# Designing a minibinder against FliW

The target was flagellar assembly factor FliW from an unclassified Nitrospirota bacterium.

Target sequence: MTTQREFAVPKDKQLVTVHLVGGEARTGNIFLEYFPEALTLHQKIKMFLEDANRFFPLTVEGTPPTFINKKSVSVLEVAISDKEPAFLLMHIEDITTLFTDGTALSGELLAEVPKEKARLSDCLNLPESFLSLKKEKALCYINKSAIQKVVYSKG

Starting binder: MSESQQAVKQAKALVKDLKKMVDEDNKEQKKIYKELKKLYKKIKKLLKKLEKNDDDDDDDLDEKLDKAFSRNVWRFNKALEAFLFLHIALRRQ

Modelled complex:
């Protein structure tokens, strides 16, 4: 029998913008597990997106939470500052993702792989449900299920 | 500070922080924590070897050390994920 004590577990609020399949976008707070200071924001969000929960609450101040189905997320976007450590992720390739709805998103594909396995095709086929793209001021987590195709960006 | 130096520094900090989180009654989590310490020590040693080899003109050794370093950082990150997901599961019991 599992204990239902989730309200008693401390969590960190994180401001994100969620882009849903169908075109709606909402900015609000998600709730990240409280982890040690040495864990980066990227690592916390990756664990949040890849955990077993199918729904997560998105909270706009002063309103009840909306529970978002992860399958309905096309992009989760997080603003980053100049202070965010850049050293944790392998830069794989500058790519453009083309979504099934005809829109596109360009950025630097990041993956946690050894250098000898850092090919674009291998990174796209990793088991995680979301790709990690870095843009100048944001990290974008793209649901693979929303992607029609990926092409190299012209630099 | 190089990216390799930053990775070792972060691994050190994580090993310190994760010690406080280990459930001493859980054999699997203790095993993962011991593996994290072992991997931290290994990537630290590999970094020192890489730094010394920059003064030597041995490109074959440099390539082998760099591949080993990258592989063990990746192993550290996978063990870290396993530790943290187990920690979450144990907290919810």

All structures and binding outcomes described here were computed, not measured.

## Step 1: A7V/L84Y

In the starting binder, A7 on helix 1 only grazed FliW's F87, while L84 on helix 3 rested against the target's F35, L39 and M47. Enlarging both was computed to be unfavorable, and the starting design remained the current lead.

V7 packed against F87. Y84 reached FliW's E33 but left L39, and binder I88 lost its contact with F35. The tyrosine may have fitted this hydrophobic patch less well than leucine, although the two swaps were not tested separately.

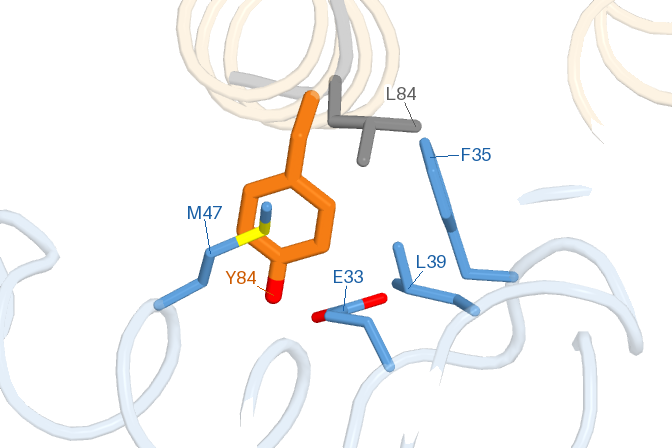
L84Y beside FliW's E33, F35, L39 and M47, with the old side chain in gray, the new one in orange and target residues in blue. These views use one predicted model apiece and draw its polar contacts as dashes; some don't hold up in repeat predictions, and the text doesn't count them.

## Step 2: E3K/E81Y

Binder E3 had no steady partner. E81, on helix 3, formed a salt bridge with FliW's K46 but also sat near the like charge of its E112. Predicted affinity was higher after the swaps, and this design became the current lead.

K3 lay against the target's L88. Y81 packed against FliW's Q43, M47 and E112 and hydrogen-bonded to E112. Trading charge repulsion for ring packing and a hydrogen bond plausibly outweighed the lost salt bridge, though K3 may also have contributed.

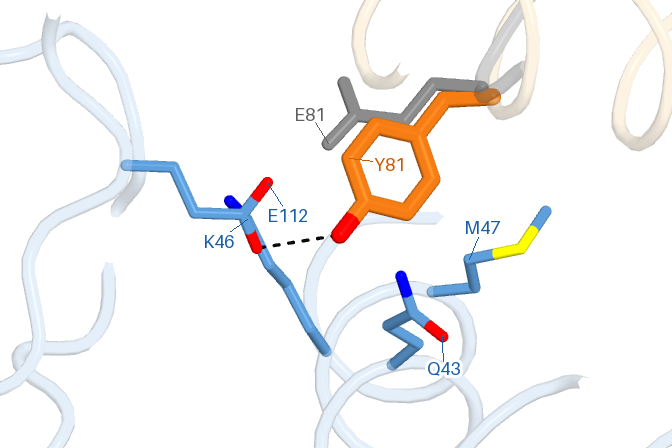
E81Y with target residues Q43, K46, M47 and E112.

## Step 3: M21F/F69L

M21 on the binder's helix 1 touched FliW's P36, and F69 on helix 3 touched its L89. The pair of swaps was predicted to be harmless but brought no gain, so the current lead stayed.

F21 kept the proline contact, whereas L69 had no steady partner. Binder L18 also picked up P36, which may have offset a small loss at position 69.

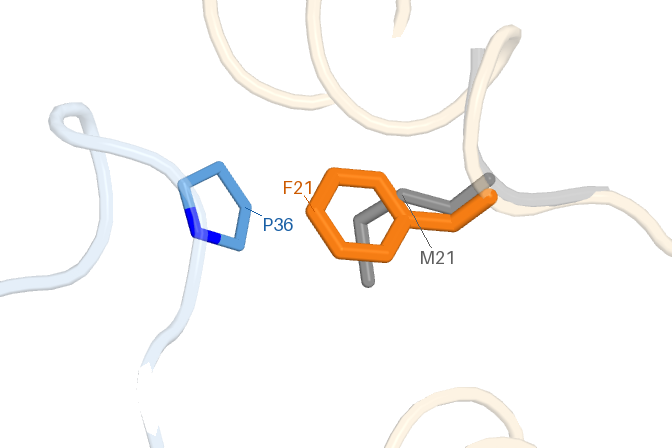
M21F next to the target's P36.

## Step 4: R71K/Y81I

Binder R71 made a salt bridge with FliW's E116, and Y81 spanned the target's Q43, M47 and E112. This variant scored below the current lead in predicted binding and was dropped.

K71 barely reached E116, and I81 retained only M47. On helix 1, binder Q10 also lost its hydrogen bonds to the target's A38 backbone and Q43. Isoleucine lacks tyrosine's reach and hydroxyl, a likely cost, but several interactions disappeared together.

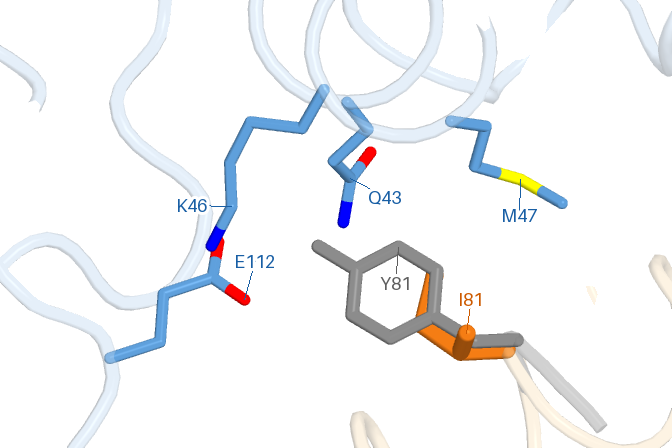
Y81I among FliW's Q43, K46, M47 and E112.

## Step 5: K67M/R71E

Both binder positions faced FliW's E116, which K67 brushed and R71 held in a salt bridge. Predicted affinity was essentially unchanged, and neither swap was kept.

M67 packed against E116, while E71 placed a like charge beside it. That even a charge reversal was tolerated suggested the salt bridge mattered little, unless the methionine compensated for it.

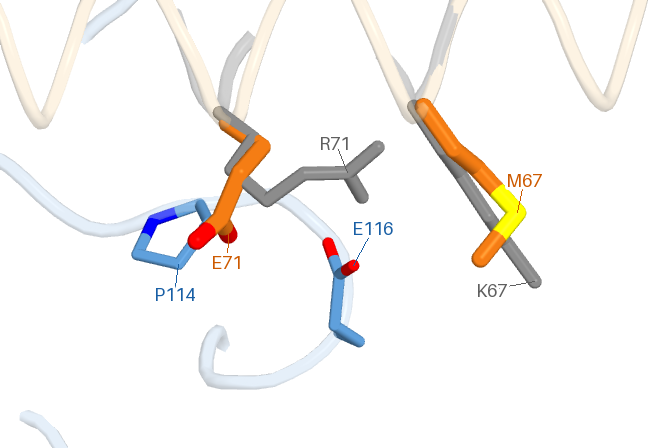
R71E and K67M near target residues P114 and E116.

## Step 6: Y81E/F85W

Binder Y81, which contacted FliW's Q43, M47 and E112, was returned to glutamate. One helical turn along, F85, which lay against the target's M47 and D51, became tryptophan. The combination was predicted to be harmful and was set aside.

E81 regained the salt bridge to FliW's K46 but sat near its acidic E112 and E128. W85 kept the old contacts and added the target's E50. Renewed repulsion and loss of the tyrosine ring seemed the likelier cause, though a poor tryptophan fit could not be excluded.

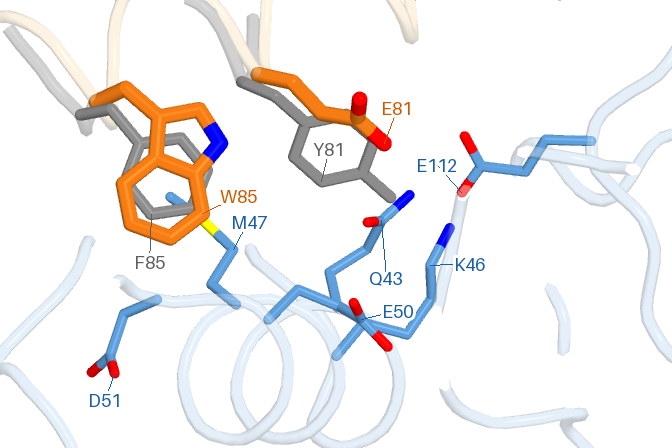
Y81E and F85W with FliW's Q43, K46, M47, E50, D51 and E112.

## Step 7: D66T/L80E

On the binder's helix 3, D66 packed against FliW's K115 and formed a salt bridge with it, and L80 touched the target's L39. Predicted affinity was far lower, leaving the current lead in place.

T66 still touched K115 but could not pair with its charge. E80 gave up L39 for a hydrogen bond to FliW's Q43. Placing a carboxylate at a hydrophobic contact can carry a steep desolvation cost, so that swap, the missing salt bridge or both could have explained the drop.

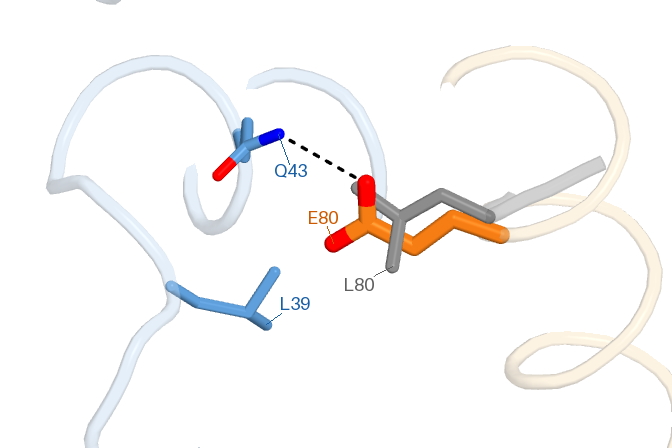
L80E beside the target's L39 and Q43.

## Step 8: K3E/W74Y

Binder K3 touched FliW's L88, and W74 lay across the target's loop residues V113 and P114. The variant scored level with the current lead in predicted binding and was not adopted.

E3 packed against FliW's L89 and hydrogen-bonded to its backbone. Y74 covered E112, V113 and P114, so a smaller ring apparently served this loop equally well. Tolerance of the reversion at position 3 also hinted that Y81 had supplied most of the gain in step 2.

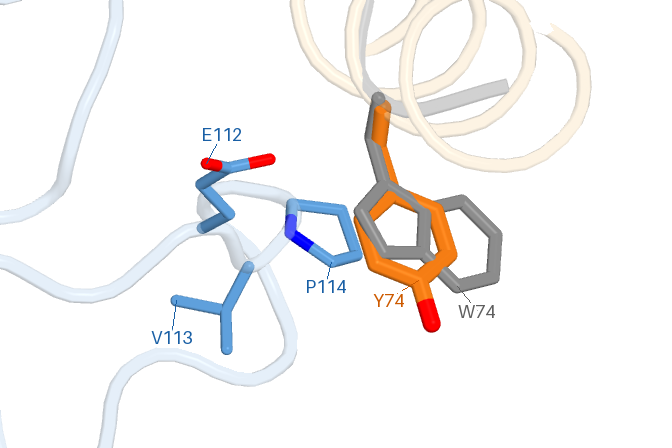
W74Y against FliW's E112, V113 and P114.

## Step 9: R71I/N77Y

These swaps replaced binder R71, the salt-bridge partner of FliW's E116, and N77, which only skimmed the target's Q43 and E112. The computed effect was neutral, and the current lead stood.

I71 settled against FliW's P114, and Y77 against its L88 and E112. Meanwhile binder Q6, F69 and W74 lost contacts with the target's L88, L89 and V113, respectively. The new packing may simply have displaced existing packing.

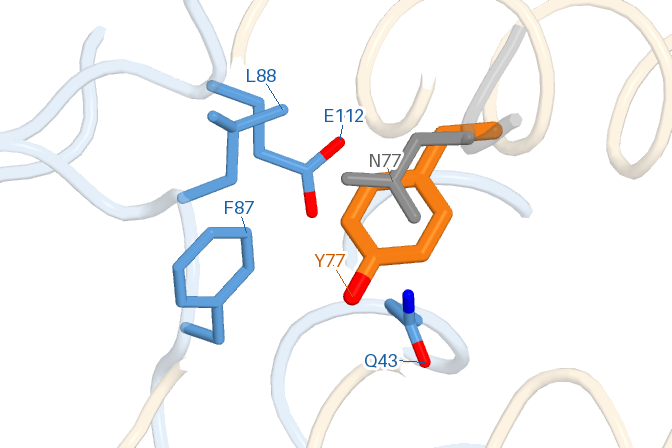
N77Y with target residues Q43, F87, L88 and E112.

## Step 10: D66E/W74F

Binder D66 was paired with FliW's K115, and W74 covered its V113 and P114. Predicted affinity stayed about the same, so the swaps went no further.

The longer E66 preserved the salt bridge, and F74 packed against the target's E112, V113 and P114. Each swap conserved what probably mattered: a negative charge at 66 and an aromatic face at 74.

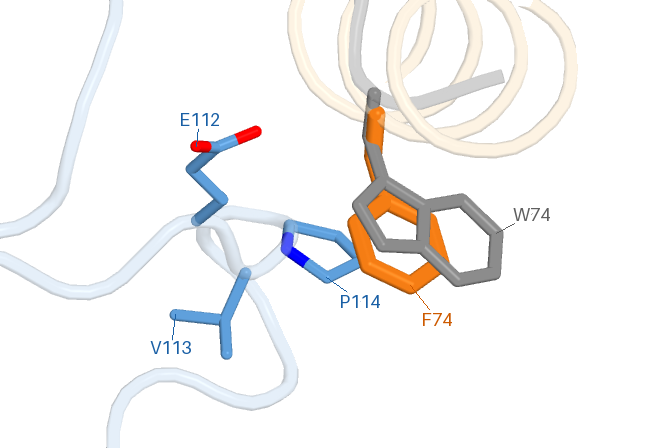
W74F along the target's E112, V113 and P114.

## Step 11: K67L/I88Q

Binder K67 made only glancing contact with FliW's E116. Near the end of helix 3, I88 packed against the target's E33 and F35. The pair was computed to be favorable and became the current lead, carrying K3 and Y81 with it.

Neither new side chain made firm contact: L67 grazed FliW's K115 and E116, and Q88 its E33, M47 and D51. The gains appeared on helix 1, where binder L14 reached the target's P36, and D17 packed against F35 and hydrogen-bonded to the E37 backbone. Removing the isoleucine may have let this target loop settle toward helix 1, but the contacts did not establish which swap helped.

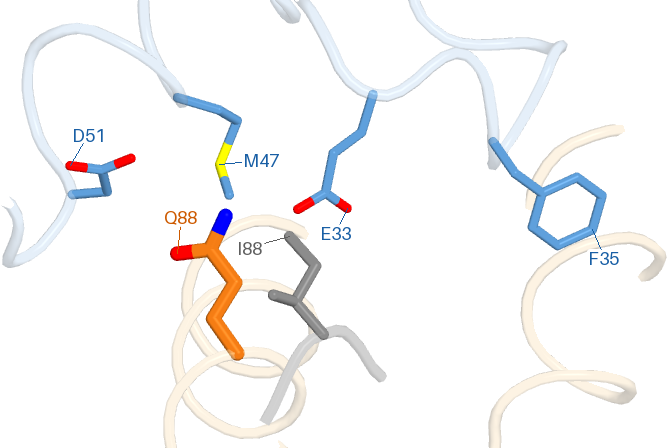
I88Q near FliW's E33, F35, M47 and D51.

## Step 12: A13L/L14F

On the binder's helix 1, A13 lightly touched FliW's A38, while L14 nestled against its P36, A38 and L39. The bulkier pair was predicted to be harmful and was discarded.

L13 gained nothing, and F14 had the same partners as the leucine. Binder Q10 lost its hydrogen bond to the target's Q43, and D17 and Y81 lost packing with F35 and K46, respectively. The extra volume may have nudged an already close fit out of place.

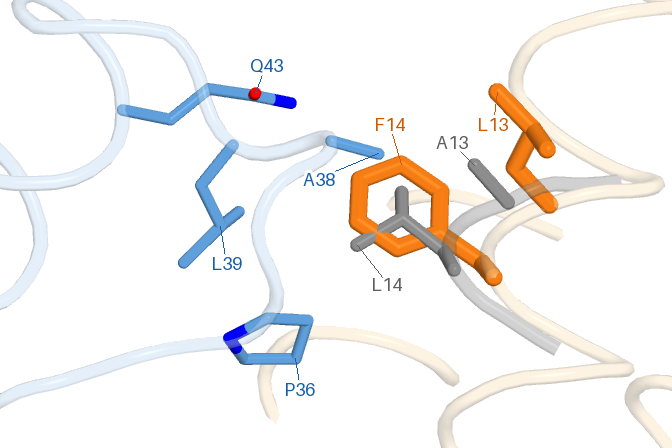
L14F and A13L with the target's P36, A38, L39 and Q43.

## Step 13: M21L/L80F

Binder M21 now contacted both F35 and P36 of FliW, whereas L80 only brushed the target's L39 and Q43. In predicted binding, the variant scored alongside the current lead, which was retained.

L21 kept F35 alone, and F80 packed against L39 and Q43. Small gains and losses probably balanced. Unlike the glutamate in step 7, phenylalanine preserved the nonpolar character of position 80.

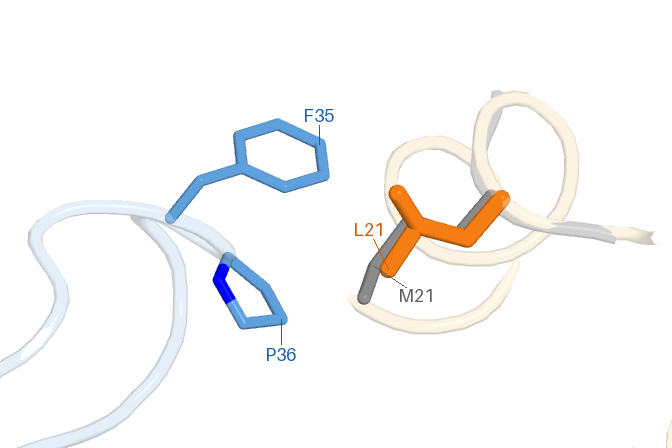
M21L beside FliW's F35 and P36.

## Step 14: Q10E/L18F

Binder Q10 hydrogen-bonded to FliW's A38 backbone and to Q43, and L18 touched its P36. These swaps were computed to be unfavorable and were not carried forward.

E10 lost both hydrogen bonds and lay against the target's F87 instead. Glutamate cannot donate hydrogen bonds as glutamine's amide does, which likely mattered here. F18 still touched P36, but binder L14 lost that contact and D17 and M21 lost F35, so crowding by the ring was also possible.

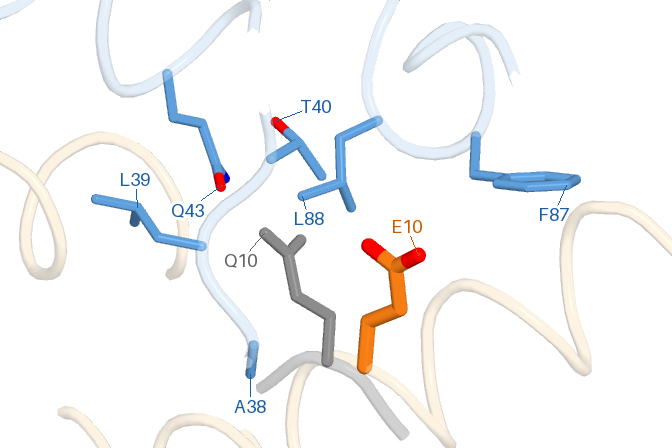
Q10E among target residues A38, L39, T40, Q43, F87 and L88.

## Step 15: A7Y/Y81V

Binder A7 scarcely reached FliW's L89. Y81 packed against the target's K46, M47 and E112 and hydrogen-bonded to E112. Predicted affinity was much lower, and the current lead was kept.

Y7 found FliW's F87 and L88, but V81 made only faint contact with M47. Binder D17 and M21 also let go of the target's F35. Valine was probably too short to fill the tyrosine's site, although added bulk at position 7 may have shared the blame.

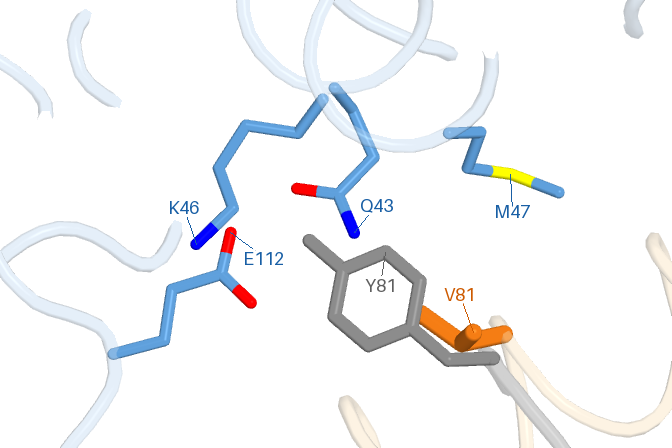
Y81V with FliW's Q43, K46, M47 and E112.

## The final design

The best design overall came from step 11 and carried E3K/K67L/E81Y/I88Q. It scored far above the starting binder in predicted binding, and its interface was modelled with confidence.

Final binder: MSKSQQAVKQAKALVKDLKKMVDEDNKEQKKIYKELKKLYKKIKKLLKKLEKNDDDDDDDLDEKLDLAFSRNVWRFNKALYAFLFLHQALRRQ

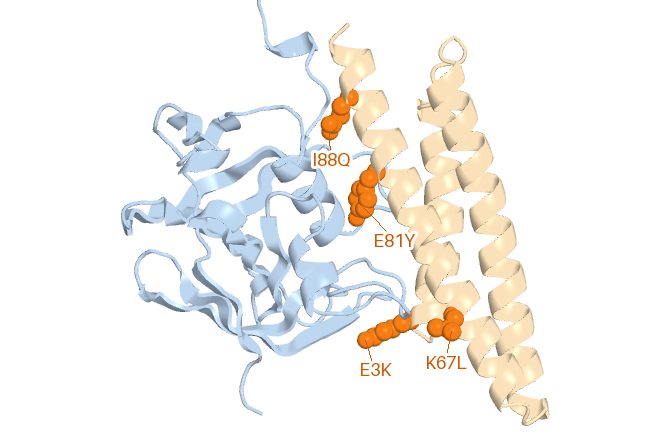
The final complex, with FliW in pale blue, the binder in pale orange and side chains that differ from the start as orange spheres.

## What FliW wants from a binder

The predictions favored tyrosine at binder position 81, packing against FliW's K46 and M47 and hydrogen-bonding to E112. Every variant that replaced it with glutamate, isoleucine or valine fared worse, though each carried a second swap. Nearby, the binder's L84 and F85 supplied nonpolar cover for the target's M47.

On helix 1, the predictions favored glutamine at 10 for hydrogen bonds to FliW's A38 backbone and Q43, with L14, D17, L18 and M21 fitted closely to the target loop from F35 to L39. On helix 3, they supported an acidic residue at 66 facing FliW's K115, any of the three tested aromatics at 74 over its V113 and P114, and a nonpolar residue at 80. L67 and Q88 were favored as a pair, while binder positions 3, 21 and 71 appeared permissive.

The changes to avoid, on this paired evidence, were glutamate at binder positions 10, 80 or 81, loss of the negative charge at 66, and extra bulk at 7, 13, 14, 18, 84 or 85.